The target is a glutathione transferase from Patellogastropoda, the true limpets, and the sequence used here may be one domain of it. Enzymes of this family attach glutathione to other molecules. The binder is a nanobody of 121 residues, and both chains are numbered sequentially from their first residue.

Target sequence: MVVYRLHYFDFAGRAEIARLLFHGAEREFDDVRYTEKEWAEFKPKTPFGVLPVLEIDGKMFGESHAIYNYLAKQFGFYGNNNLEQLEIDVVMSLMKEMEPFILEAFFETPDEKKKEELITRGFKENIPAYLRKNEKIMQDSGYFVGDKLSLADIAVYDLTNFFMRRDPNLMTPYPKLSASRKLIETYPGIAAYIKSRQK

Starting binder: QVQLQESGGGLVQAGGSLRLSCAASGTSLNIILQGWYRQAPGKEREFVAAITSRGKLYYADSVKGRFTISRDNAKNTVYLQMNSLKPEDTAVYYCAVRLGFEGYSPEVQYWGQGTQVTVSS

Modelled complex:
Amino acid sequence: MVVYRLHYFDFAGRAEIARLLFHGAEREFDDVRYTEKEWAEFKPKTPFGVLPVLEIDGKMFGESHAIYNYLAKQFGFYGNNNLEQLEIDVVMSLMKEMEPFILEAFFETPDEKKKEELITRGFKENIPAYLRKNEKIMQDSGYFVGDKLSLADIAVYDLTNFFMRRDPNLMTPYPKLSASRKLIETYPGIAAYIKSRQK
Amino acid sequence: QVQLQESGGGLVQAGGSLRLSCAASGTSLNIILQGWYRQAPGKEREFVAAITSRGKLYYADSVKGRFTISRDNAKNTVYLQMNSLKPEDTAVYYCAVRLGFEGYSPEVQYWGQGTQVTVSS
Repeated sequence: MVVYRLHYFDFAGRAEIARLLFHGAEREFDDVRYTEKEWAEFKPKTPFGVLPVLEIDGKMFGESHAIYNYLAKQFGFYGNNNLEQLEIDVVMSLMKEMEPFILEAFFETPDEKKKEELITRGFKENIPAYLRKNEKIMQDSGYFVGDKLSLADIAVYDLTNFFMRRDPNLMTPYPKLSASRKLIETYPGIAAYIKSRQK
Repeated sequence: QVQLQESGGGLVQAGGSLRLSCAASGTSLNIILQGWYRQAPGKEREFVAAITSRGKLYYADSVKGRFTISRDNAKNTVYLQMNSLKPEDTAVYYCAVRLGFEGYSPEVQYWGQGTQVTVSS
């Protein structure tokens, strides 16, 4: 039996997509969540001095997107053929294109007034543009690709959760994405995970 | 525990220059941003300049063109070269670091004790 350990901090960050993949597959794993002190002790053992780290039978792997791809393939969330994998990769690429905006606006800008300006503009421009692209490619079924859950659905669900912290009504103009989010939230393993986190 | 060692403050005449330094040590977390804030008497602390782990530079409008921030990666030290100093630049200058992983972690910001910069007329 393969032993999985996912190493991260006690927040969503770059690990949440991996957690959702594990729970969606209903696969057992050690969801290891470090305090700052515990991380200080663990950091030298990691491949690159950063988290997340996926441990597979004792071997450690870094790089969050590589981890997502591996888990999605392992659990059958990465399409049934090369064309479906391309469709999933398109959704993932659109998400990655948002990273410079997210990092600058929410995390790296040191001036609070400028940070607020960037976030406010982002909700008027960057985020709606991203959501319109995803709404256009979302199927009536509520899945991005094929007829079942994939990495694409989980990734967009996680990123929209992040944006919705600022604007809980963000998704109202996007009926297909809203329906998709409900499918994800009721997906058996994921639903149990969301409930177990409790408020 | 992160420790910040500030130096370089002092008294200077208007039009003069000073160079501040801030060495960061004792951190187990990645430094995602390191920079300077200042607080003049009776005013709120304000941002001055910062450099990110990726090398992106930020400056407050009030210092743009006069101040230059740089980093020595080998020493985990940032420098603030302050030229064409004005009496309005008089303040306590605080080094600050923001720790975490590339913007997806909770913001934890640590402050130095501050170094006084006084610009006389």

Structures and outcomes alike are computed: each verdict sums up how a prediction model sees the interface, and nothing here is measured at a bench.

The site on the target mixes three characters. Phe9, Phe11, Trp39 and Phe107 offer aromatic surface; Glu36, Glu99, Glu104, Glu108 and Glu112 make much of it acidic; Lys43, Arg14 and Lys115 add positive charge. In the starting model, the binder's Arg54 and Lys56 form salt bridges with target Glu108 and Glu104. Its Leu33, Phe47, Ala50 and Tyr58 gather around target Pro110, and its third loop, residues 98 to 107, lies along the aromatic patch and Arg14.

L29F + K56R in the binder: likely a poorer binder than the parent sequence, which stays unchanged. Leu29, in the first loop, rests on target Glu36; Phe29 keeps that contact and adds Phe9. Lys56, in the second loop, bridges to target Glu104, and Arg56 does the same. The listed contacts hold or grow, so they don't explain the loss.

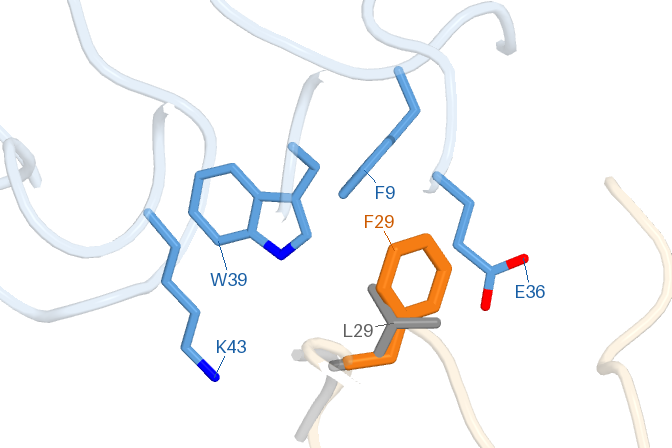
Close-up of L29F, with the old side chain in gray, the new one in orange and the target's Phe9, Glu36, Trp39 and Lys43 in blue. Here and below, any dashes link polar atoms that lie close in one sampled model; only those that persist from model to model count as bonds in the text.

Versus the parent sequence, S28L + Y58F is predicted to bind worse, and it is set aside. Ser28 touches target Ala40 and its backbone hydrogen-bonds to Lys43; Leu28 has no steady contact. Tyr58 sits against target Thr109 and Pro110, while Phe58, lacking the hydroxyl, keeps only Pro110. The binder also shifts, and Lys56 loses its salt bridge with Glu104. That lost charge pairing probably contributes, though which mutation causes the shift is unclear.

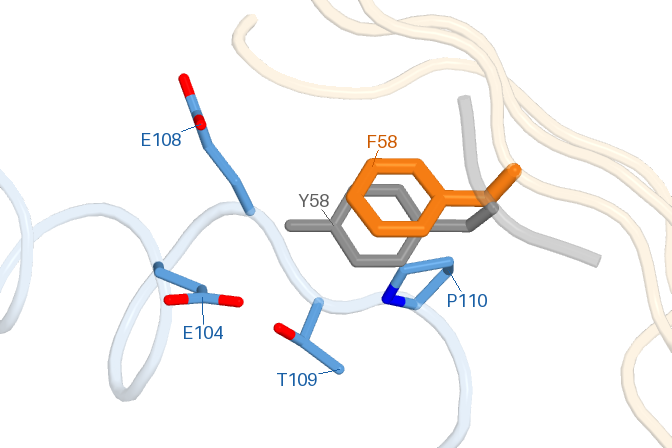
Close-up of Y58F with the target's Glu104, Glu108, Thr109 and Pro110.

The E102W + Y104I candidate: no gain, no loss expected, so the parent sequence stays. Glu102, in the third loop, forms a salt bridge with target Arg14; Trp102 gives that up and lies on Arg14 and Phe107 instead. Tyr104 covers target Gly13, Arg14, Ile102 and Leu103, whereas Ile104 reaches only Phe11, and the neighboring Ser105 loses Phe11. New nonpolar contact perhaps offsets what is lost.

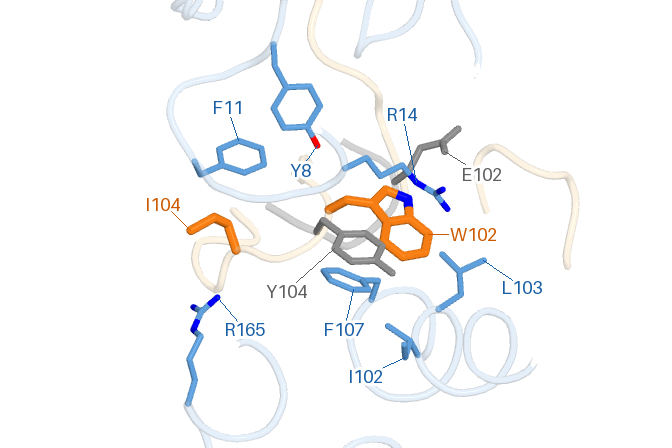
Close-up of E102W and Y104I, the old binder laid onto the new pose, with the target's Tyr8, Phe11, Arg14, Ile102, Leu103, Phe107 and Arg165.

Should E102G + G103L be adopted, the target is expected to be held more tightly; it becomes the parent sequence. Gly102 drops the salt bridge with target Arg14 and touches nothing steadily. Next to it, Gly103 had only grazed the target, and Leu103 now settles against Arg14, Glu99, Leu103 and Phe107 of the target. Binder residues Ile32 and Leu33 also reach Glu108. The new nonpolar side chain plausibly outweighs the lost charge pair, but the two mutations aren't separated.

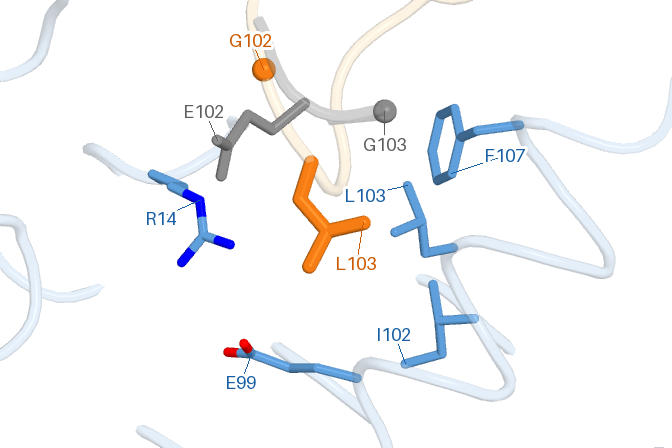
Close-up of E102G and G103L with the target's Arg14, Glu99, Ile102, Leu103 and Phe107.

S28E + S105R in the binder: likely a poorer binder than the parent sequence, and not carried forward. Glu28 keeps Ala40 and has backbone hydrogen bonds to target Trp39 and Lys43. Ser105, in the third loop, rests on target Phe11, while Arg105 finds no steady partner. Ile32 and Leu33 lose Glu108 as well. A long charged side chain probably suits the aromatic surface near Phe11 poorly.

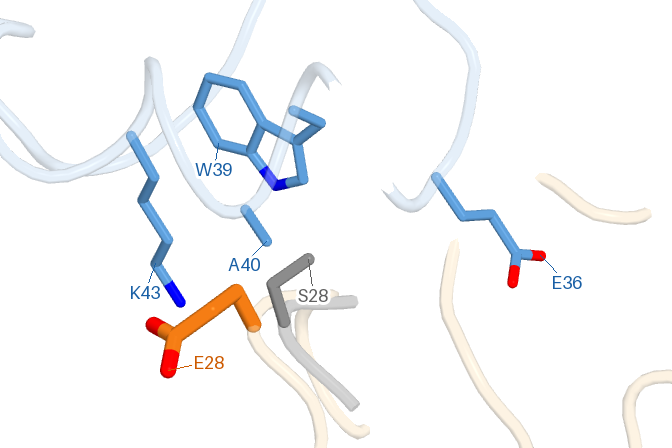
Close-up of S28E with the target's Glu36, Trp39, Ala40 and Lys43.

Versus the parent sequence, N30G + S105G is predicted to bind better, and it is carried forward. Asn30, in the first loop, no longer has the hydrogen bond to target Lys43 seen in the starting model and only grazes Val50, so Gly30 gives up little. Gly105 loses the firm contact with Phe11 but stays lightly near Phe11, Gly13 and Phe107. Ile32 gains Phe107. Small size at 105 may let the loop sit closer, though the contacts can't confirm it.

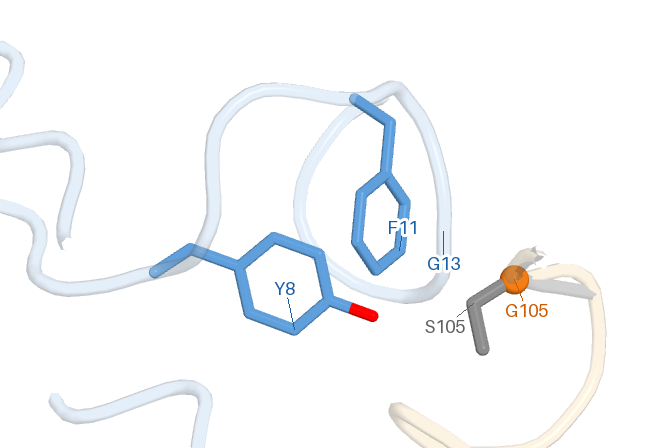
Close-up of S105G with the target's Tyr8, Phe11 and Gly13.

The L103Y + P106M candidate: set aside, as it is expected to bind the target worse. Leu103 now spans target Arg14, Glu99, Ile102, Leu103 and Phe107; Tyr103 keeps only Arg14 and Leu103. Pro106 presses on target Phe11, and Met106 merely grazes it. Ile32 loses Phe107 too. The larger, more polar tyrosine seems to fit this pocket less well than leucine, with some of the loss possibly due to Met106.

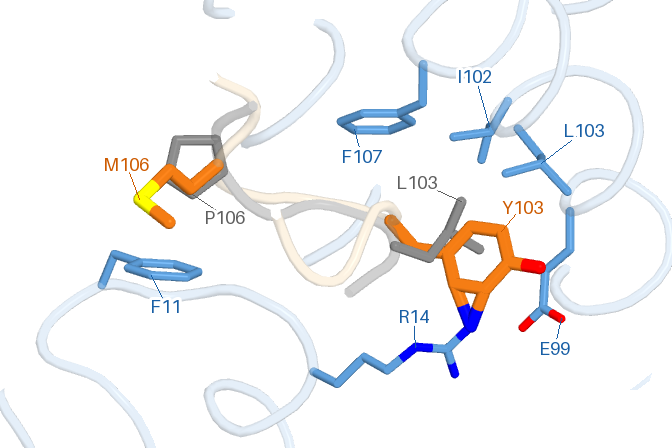
Close-up of L103Y and P106M with the target's Phe11, Arg14, Glu99, Ile102, Leu103 and Phe107.

Should R54V + P106V be adopted, the target is expected to be held far more weakly, so the parent sequence stays. Arg54, in the second loop, pairs its charge with target Glu108 and lies on Leu103; Val54 makes no steady contact. Val106 still covers Phe11. Ile32 loses both Phe107 and Glu108, and the binder's Leu103 loses Phe107. Losing a positive charge opposite Glu108 is the likeliest reason, though the pair was tried together.

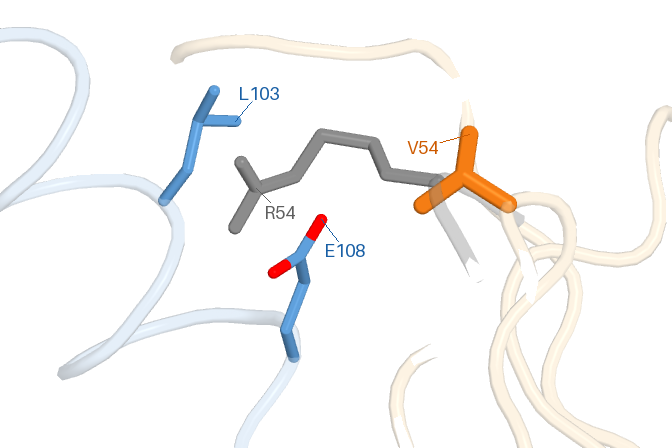
Close-up of R54V with the target's Leu103 and Glu108.

S28D + L33G in the binder: likely a much poorer binder than the parent sequence, which is kept. Asp28 still touches target Ala40, but the backbone hydrogen bonds to Trp39 and Lys43 vanish. Leu33, in the first loop, sits on target Glu108 and Pro110; Gly33 has no side chain to do so. The empty space at 33 probably hurts, and the lost hydrogen bonds may add to it.

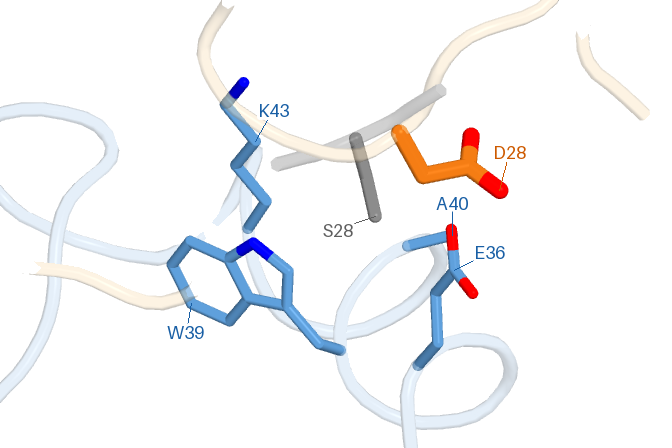
Close-up of S28D with the target's Glu36, Trp39, Ala40 and Lys43.

Versus the parent sequence, T27Y + L29Y is predicted to bind equally well, and is not adopted. Thr27 only grazes target Glu36, and Tyr27 finds nothing steady. Leu29 lies on Phe9 and Glu36; Tyr29 keeps both and adds Trp39. The extra aromatic contact brings no predicted benefit, and the contacts don't say why.

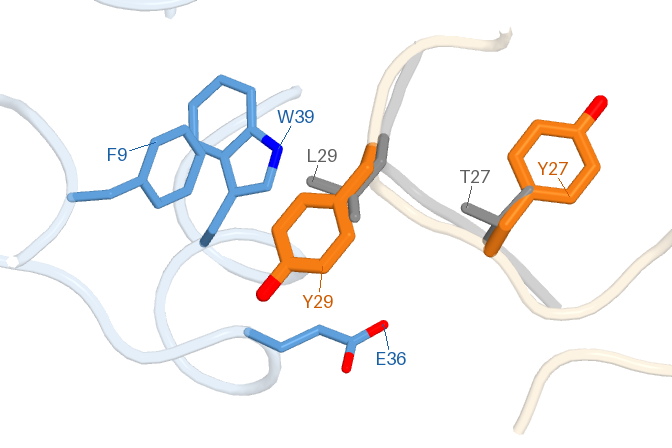
Close-up of T27Y and L29Y with the target's Phe9, Glu36 and Trp39.

The R98D + L103T candidate: set aside, as it is expected to bind far worse. Arg98, at the start of the third loop, forms a salt bridge with target Glu112 and hydrogen-bonds to the backbone of Phe107 and Thr109, despite Lys115 nearby. With Asp98 and Thr103 the model settles on no dependable arrangement, so new contacts can't be read. Putting a negative charge near Glu112 is a likely cause, but trimming Leu103 may matter too.

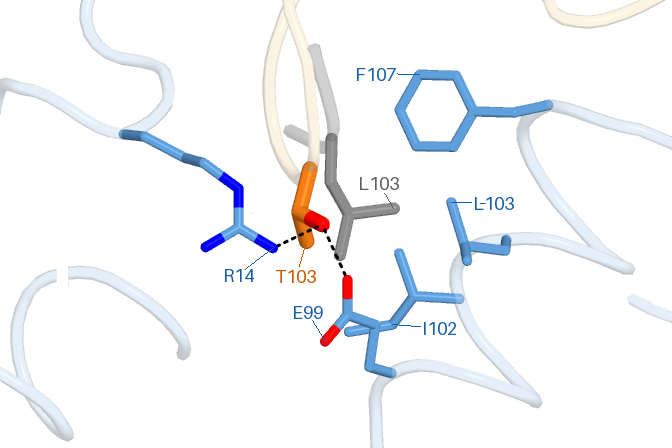
Close-up of L103T with the target's Arg14, Glu99, Ile102, Leu103 and Phe107.

Should F101P + E107T be adopted, the target is expected to be held more tightly; it becomes the parent sequence. Phe101, in the third loop, lies on target Phe9 and Phe11, with a backbone hydrogen bond to Tyr8. Pro101 loses that bond but keeps both aromatic contacts. Glu107 gives up its salt bridge with Lys115, and Thr107 rests on Phe107 instead. Ile32 loses Phe107. On balance the contacts don't clearly explain the gain.

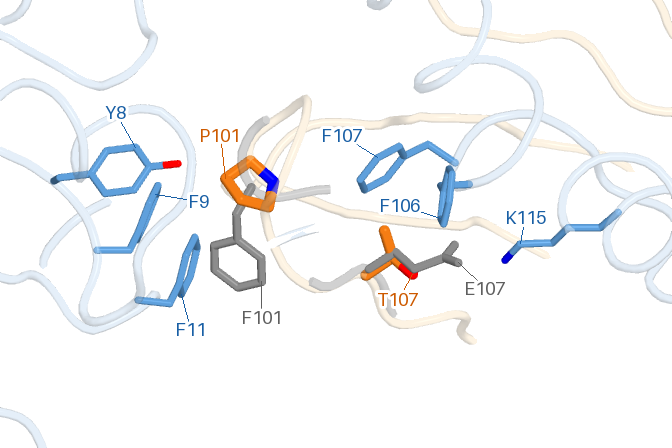
Close-up of F101P and E107T with the target's Tyr8, Phe9, Phe11, Phe106, Phe107 and Lys115.

R98G + Y110R in the binder: likely a much poorer binder than the parent sequence, which stays. Gly98 loses the salt bridge with target Glu112 and the hydrogen bonds to the backbone of Phe107 and Thr109. Residue 110, late in the third loop, has no steady contact as tyrosine or arginine. Tyr104 gains Arg14 and Phe107, but Ile32 and Leu33 lose Glu108 and Leu103 loses Glu99. The missing arginine at 98 is the likeliest reason.

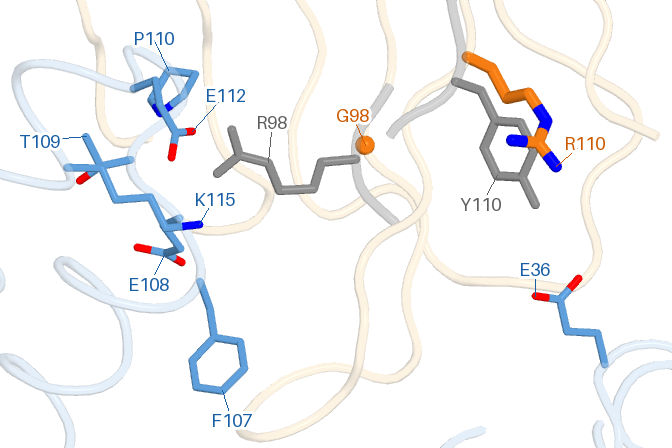
Close-up of R98G and Y110R with the target's Glu36, Phe107, Glu108, Thr109, Pro110, Glu112 and Lys115.

Versus the parent sequence, Y104F + G105R is predicted to bind far worse, and it is dropped. Tyr104 now covers target Gly13, Ile102, Leu159 and Phe162; Phe104 keeps only Gly13 and Phe162. Arg105 does rest on Phe11, yet Ile32 and Leu33 lose Glu108 and Arg54 loses Leu103. Bulk and charge at 105 again look unwelcome, with the missing tyrosine hydroxyl a possible second cause.

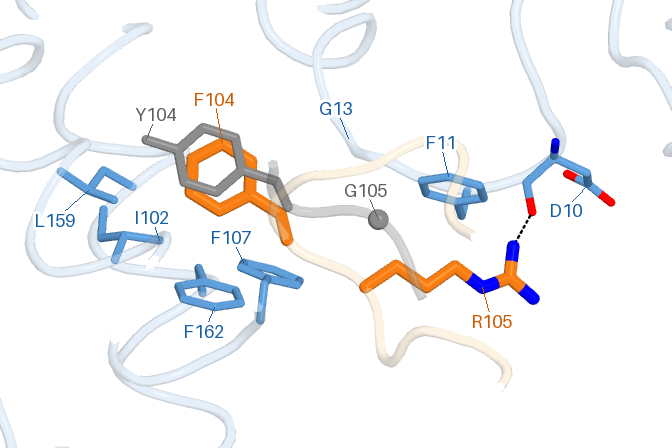
Close-up of Y104F and G105R with the target's Asp10, Phe11, Gly13, Ile102, Phe107, Leu159 and Phe162.

The Y58S + P101N candidate: set aside, as it is expected to bind the target worse. Ser58 keeps target Pro110 but loses Thr109. Asn101 keeps Phe9 but loses Phe11, and Leu29 loses Phe9, while Ile32 gains Phe107. Both replacements swap a ring for a smaller or more polar side chain beside nonpolar surface, which probably costs contact.

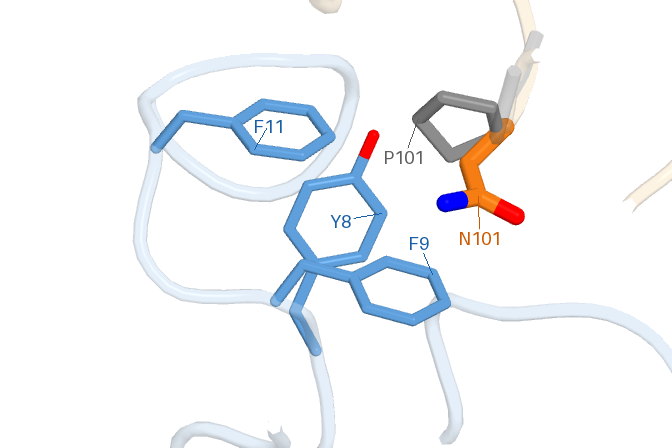
Close-up of P101N with the target's Tyr8, Phe9 and Phe11.

The parent sequence at this point is the overall best, predicted to bind far better than the start. It carries N30G, F101P, E102G, G103L, S105G and E107T.

Final binder: QVQLQESGGGLVQAGGSLRLSCAASGTSLGIILQGWYRQAPGKEREFVAAITSRGKLYYADSVKGRFTISRDNAKNTVYLQMNSLKPEDTAVYYCAVRLGPGLYGPTVQYWGQGTQVTVSS

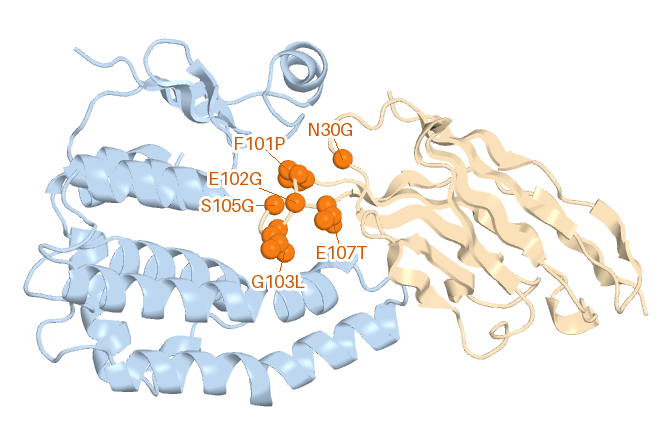
The whole final complex, target in pale blue and binder in pale orange, with the side chains that differ from the start as orange spheres.

What this target wants, as far as the predictions favor anything, is positive charge against its acidic helices and compact nonpolar contact elsewhere. Arg98, facing Glu112, has the strongest support: both replacements are predicted to be far worse. Arg54, facing Glu108, looks similarly important, though it was tested only alongside P106V. Lys56 pairs with Glu104, and arginine there showed no advantage.

At 103 the predictions favor leucine, with tyrosine and threonine both in weaker candidates. Leu33 and Tyr58 appear to serve the Pro110 region, and proline at 101 and 106 suits the phenylalanines. Tyr104 is best kept in the final setting, although isoleucine was tolerated in the starting one. Position 105 favors glycine, and arginine failed to help there twice. Ser28 is best left alone, since leucine, glutamate and aspartate all came in weaker candidates. Most of these mutations were tried in pairs, so the lessons for single positions remain tentative. The things to avoid are negative charge or an empty space at 98, bulk at 105, and the loss of nonpolar side chains at 33 and 103.